The starting design, a 65-residue minibinder, had no well-defined position on its target, the LTD domain of non-neuronal cytoplasmic intermediate filament protein A from Helix pomatia. All structures and binding outcomes here were computed rather than measured.

Target sequence: GSMTVQRSSKGPIAFNSVDQSGSNIVIENTTSGARAKTQSLKGWRVDKTVAGRVAASIELKNYDLPPNTKYTIWAKGAKDRATADNEQIADMFSLGVG

Starting design: MIIILVNDDGTDDSESKEVKDVYKKHKKRKEKLKSAKEKFNLIKNLLIKMGVKEEDIPLIALLKV

Co-folded model of the target and the binder:
Amino acid sequence: GSMTVQRSSKGPIAFNSVDQSGSNIVIENTTSGARAKTQSLKGWRVDKTVAGRVAASIELKNYDLPPNTKYTIWAKGAKDRATADNEQIADMFSLGVG
Amino acid sequence: MIIILVNDDGTDDSESKEVKDVYKKHKKRKEKLKSAKEKFNLIKNLLIKMGVKEEDIPLIALLKV
């Protein structure tokens, strides 16, 4: 099989990348130009669903993500502690069947 | 592996050719879809019809609660 990531240009918060080995997910505030606006991550979550089951669900922390900047969600095995405000640690990124 | 990425507004962020082809083919029906869950199920079911095993289709969705 192949792994692919698609990014939507319409949303203010969208996926930037998903690491194929399962080490991290990166999301981005895609607002720019006259529409550039800091976006609060409060109330956002990332769900992984496999075969109709939610295998993982991660609430994003209350962080104000500036325009054209990124936010990283690390698998616990890939990084033990968050060292910046624009990241968090989550134990969600097994790409195998949950 | 095919991963379906879905934003809160139901737009598809997947870059898979299979997902893009499925989406374009059924765009008319998608005008009625109102949630990430409905969009995910549509795309998943069409990929299964194309022979992709269900356990090979993880969905990763970015959602606002």

The first mutant, M1E, changed the binder's N-terminal methionine, to which no contacts could be assigned. Our calculations indicated that it was neutral toward complex formation. The binder's placement stayed uncertain, and the starting design remained the parent sequence, the best so far and the basis for the next mutant.

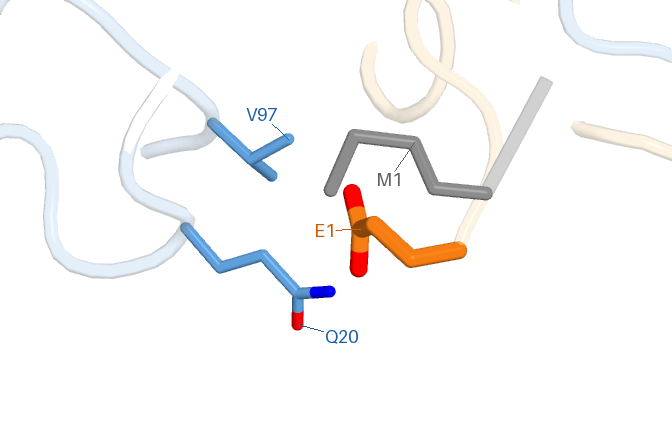
M1E near target Q20 and V97, with the old binder laid onto the new pose, the old side chain gray, the new one orange and target residues blue. In every panel, a dashed line is a polar contact in that particular model; the text goes by what most predictions agree on, which may be fewer bonds.

D8E lengthened a loop aspartate that likewise had no assignable partner. With it in place, the binder was predicted to slightly outbind the parent sequence, and the change was kept. E8 lay against target W44, so the extra methylene may have helped it reach the indole ring.

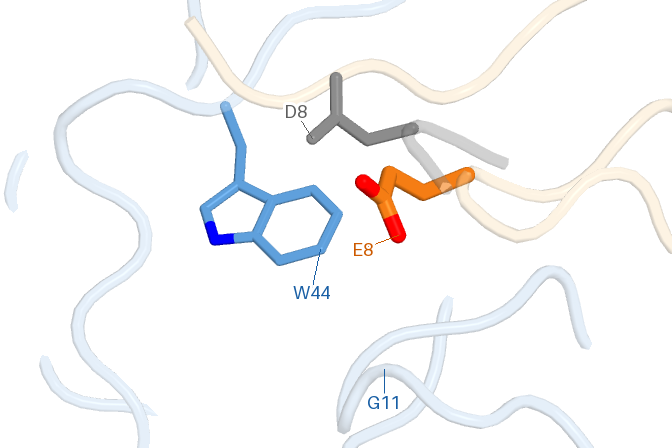
D8E with target G11 and W44.

D12L replaced an aspartate in the binder's second strand that made no consistent target contact. The swap left a far stronger predicted binder, which became the parent sequence. L12 hydrogen-bonded through its backbone to target S8. Leucine suits a strand better than aspartate does, and may have steadied the main chain for that bond.

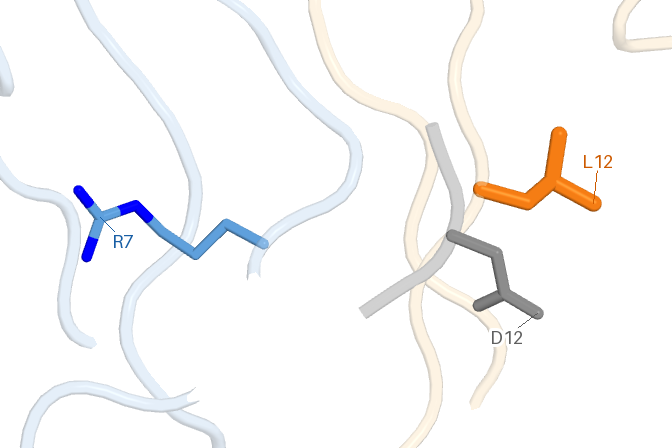
D12L with target R7.

D13S/A61S/L63K altered the second and third strands. Binder D13 had hydrogen-bonded to target S8, while A61 and L63 paired with the backbones of target D47 and R45, respectively, and L63 also leaned on D47. In the model the combination seemed favorable to binding, and it was carried forward. S13 had no lasting contact, the backbone pairing survived, K63 formed a salt bridge with target D47, and binder I60 now met target K48. A lysine beside an acid made chemical sense, but no single change could be credited.

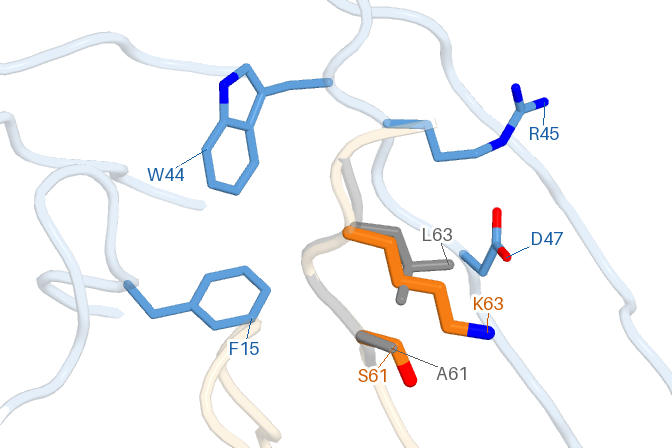
L63K and A61S with target F15, W44, R45 and D47.

L59S changed a third-strand leucine whose main chain paired with target T49. This mutant's predicted affinity sank slightly below that of the parent sequence, so leucine stayed. The pairing persisted and contacts appeared elsewhere, leaving the small loss without an obvious structural cause.

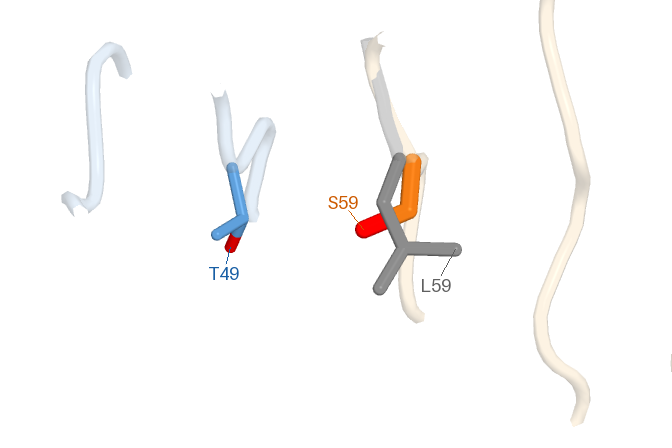
L59S with target T49.

V6E put an acid in the first strand, where valine had only grazed target F15. Our calculations indicated that it favored complex formation, and it joined the parent sequence. Glutamate was just as marginal a contact, although binder V65 now rested against target G43. Position 6 may simply prefer a polar side chain, but the contacts did not establish that.

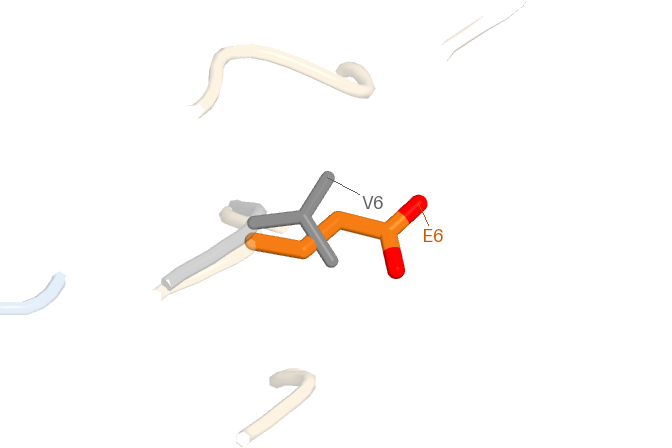
V6E, with no target residue close enough to be drawn.

E54I replaced a loop glutamate that lay against target A51. The modelled binder appeared to match the parent sequence, which was retained. Isoleucine met the same alanine, suggesting that this contact did not depend on charge.

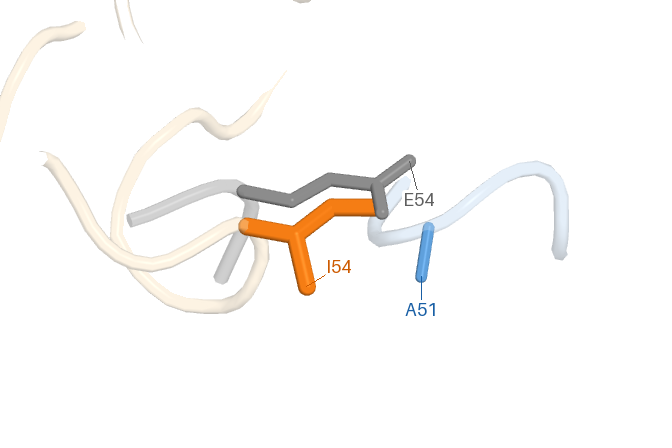
E54I with target A51.

D9F removed a loop aspartate that touched target S9 and hydrogen-bonded to the backbone of target K10. The swap was predicted to leave an equally good binder and was not kept. The ring lay along target S8, S9 and G11, perhaps making up in surface contact for the lost hydrogen bond.

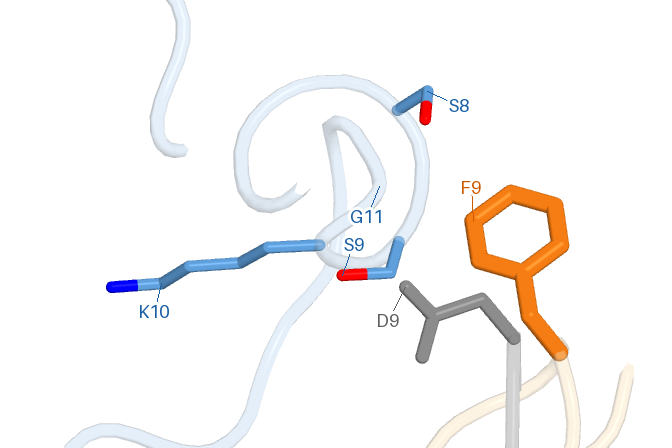
D9F with target S8, S9, K10 and G11.

In T11A/E54M/V65F, the old threonine had brushed target S8, the glutamate had met target A51, and the valine had paired with the backbone of target G43 while resting on G43 and R45. The set seemed unfavorable to predicted binding and was dropped. A11 touched target Q6, M54 stayed on target A51, and F65 kept the backbone bond and the R45 contact but no longer nestled against G43. Binder I60 also lost target I25 and M92. Since position 54 had tolerated isoleucine, suspicion fell more on the other changes, though neither was tested alone.

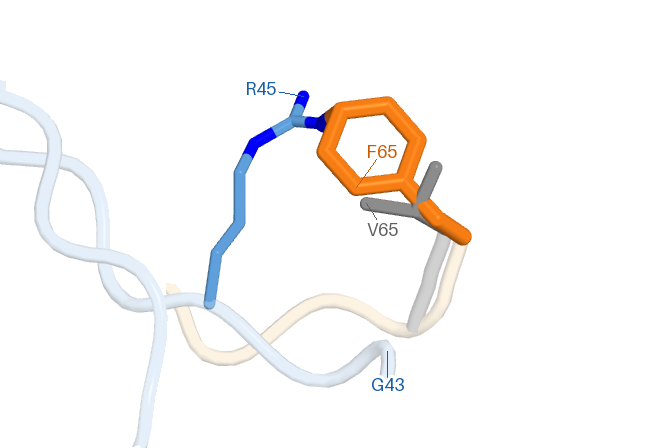
V65F with target G43 and R45.

D9N neutralized the aspartate that sat on target S9 and bonded to the target K10 backbone. Computed affinity stayed about level, and the parent sequence stood. Asparagine reversed the arrangement, bonding to the S9 backbone and touching K10. As with phenylalanine, the charge looked dispensable.

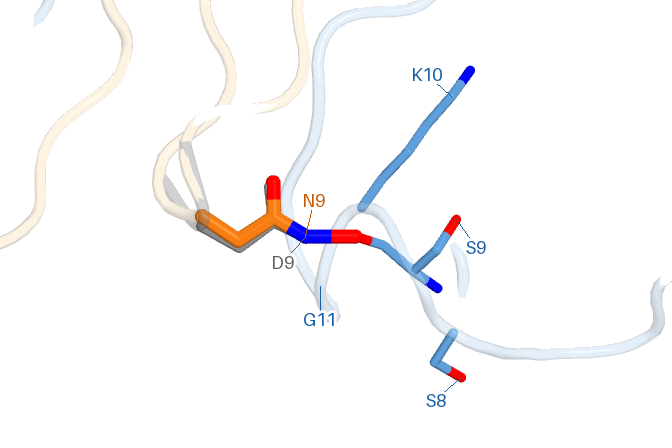
D9N with target S8, S9, K10 and G11.

E6F/E15H/S16T changed residues with only glancing contacts: binder E6 with target F15, and the loop residues E15 with target N16, S17, V18 and Q20, and S16 with target Q20. Our calculations indicated that it strongly disfavored complex formation, and it was discarded. F6 and H15 still only skimmed the target, while T16 settled on target V18. Binder K63 lost its salt bridge, and binder I3 and I60 parted from target Q20 and M92, respectively. Losing the glutamate that had helped at position 6 may have contributed, but the effects could not be separated.

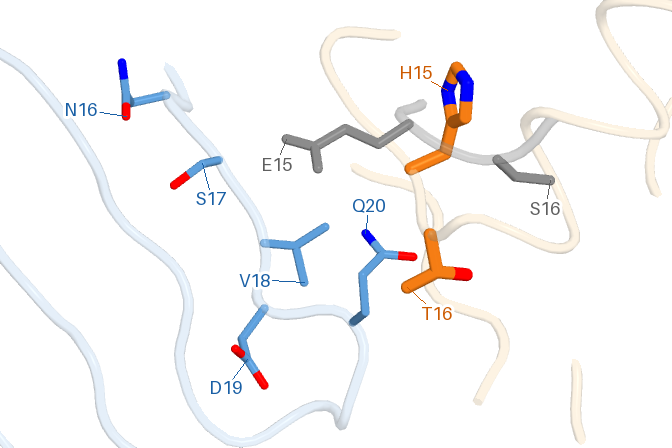
E15H and S16T with target N16, S17, V18, D19 and Q20.

K39Q changed a lysine in the binder's second helix that had no persistent target partner. With glutamine in place, the binder was predicted to match the parent sequence, which was left alone. Q39 found no regular partner either, as expected for a position outside the interface.

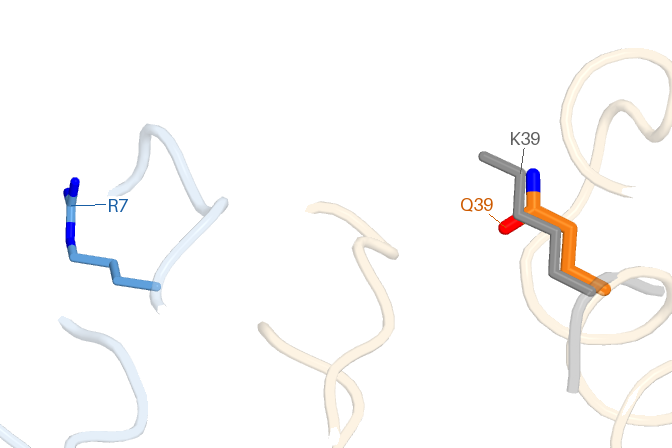
K39Q with target R7.

K63V removed the third-strand lysine that bridged to target D47 and paired with the backbone of target R45, close to that arginine's positive charge. The swap gave an equally good predicted binder and was not adopted. Valine kept the pairing and still lay against R45. Relief from repulsion, together with valine's preference for strands, may have offset the lost salt bridge.

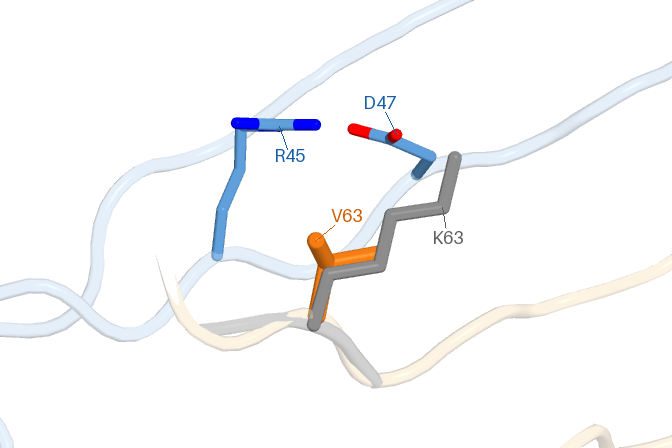
K63V with target R45 and D47.

M1Q changed the terminal methionine, which now hovered at the edge of target Q20, S21 and G22. It seemed inconsequential for modelled binding, and methionine stayed. Glutamine skimmed the same loop, probably too loosely for its chemistry to matter.

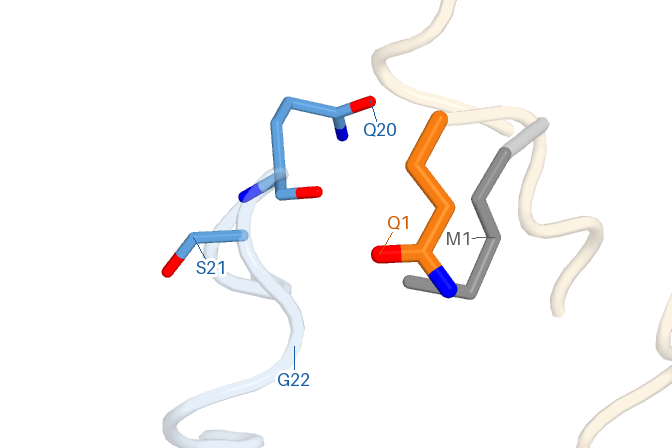
M1Q with target Q20, S21 and G22.

S61I replaced the third-strand serine paired with target D47. Predicted affinity remained level with that of the parent sequence, so serine was retained. Isoleucine made the same backbone bond as serine and alanine had, suggesting that the main chain did the work here.

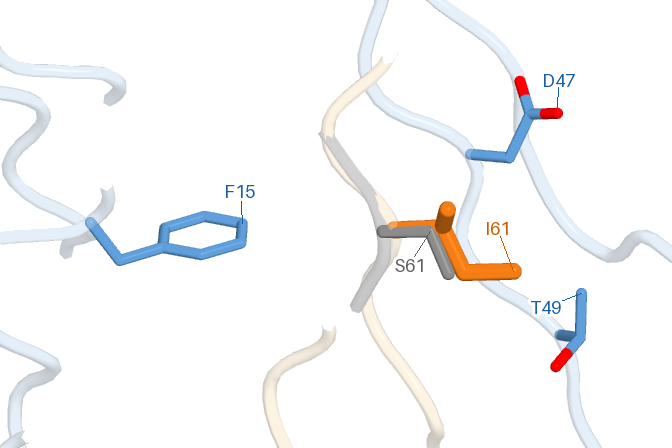
S61I with target F15, D47 and T49.

P58Y changed the loop proline just before the third strand, which had rested on target K48. Our calculations indicated that it was neutral toward complex formation, and it was not taken up. Tyrosine reached target V50 as well as K48, but losses elsewhere, including binder I60 against target I25, may have cancelled any gain.

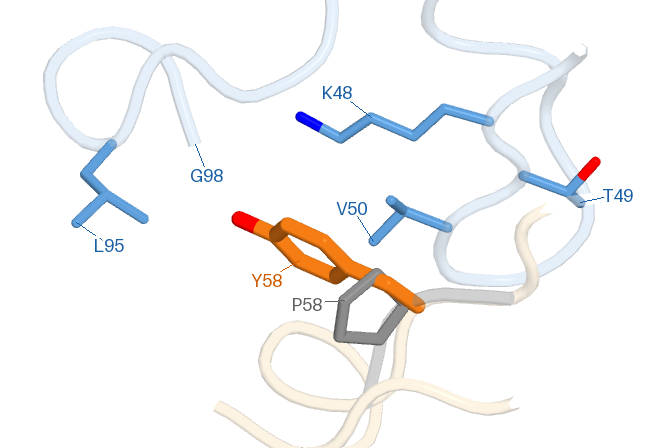
P58Y with target K48, T49, V50, L95 and G98.

The best design overall carried V6E/D8E/D12L/D13S/A61S/L63K. It had a well-defined modelled interface and was predicted to bind far better than the start.

Final design: MIIILENEDGTLSSESKEVKDVYKKHKKRKEKLKSAKEKFNLIKNLLIKMGVKEEDIPLISLKKV

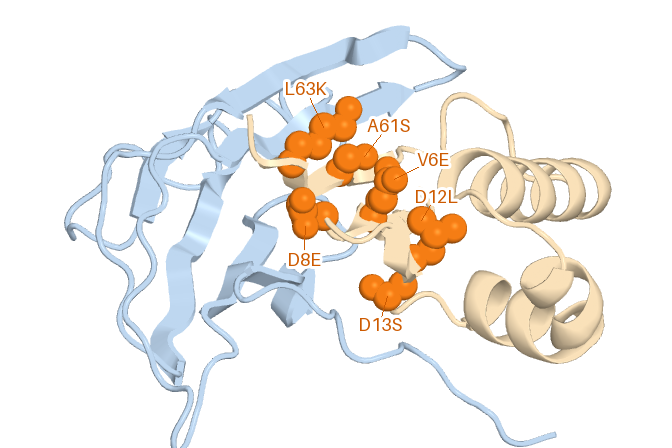
The whole final complex, with the target pale blue, the binder pale orange and side chains that differ from the start as orange spheres.

The predictions favored a binder that paired a strand with the target's own, using the backbones of positions 59, 61, 63 and 65 against target T49, D47, R45 and G43. Between them, hydrophobic side chains made the broadest contacts: I60 on target F15, I25, K48, M92 and F93, and L62 on target I13, A14, F15, I27 and W44. Binder I3 and L5 covered target V18, N7 bonded to the target F15 backbone, and K64 lay on target W44, although none of these six residues was varied.

Among single changes, the predictions most favored leucine over aspartate at binder position 12, followed by glutamate at 6 and, slightly, at 8. Positions 1, 9, 39, 54, 58, 61 and 63 tolerated the single replacements tried, so neither added bulk nor the salt bridge guaranteed a gain. The predictions argued mildly against serine at 59, plainly against T11A/E54M/V65F, and strongly against E6F/E15H/S16T.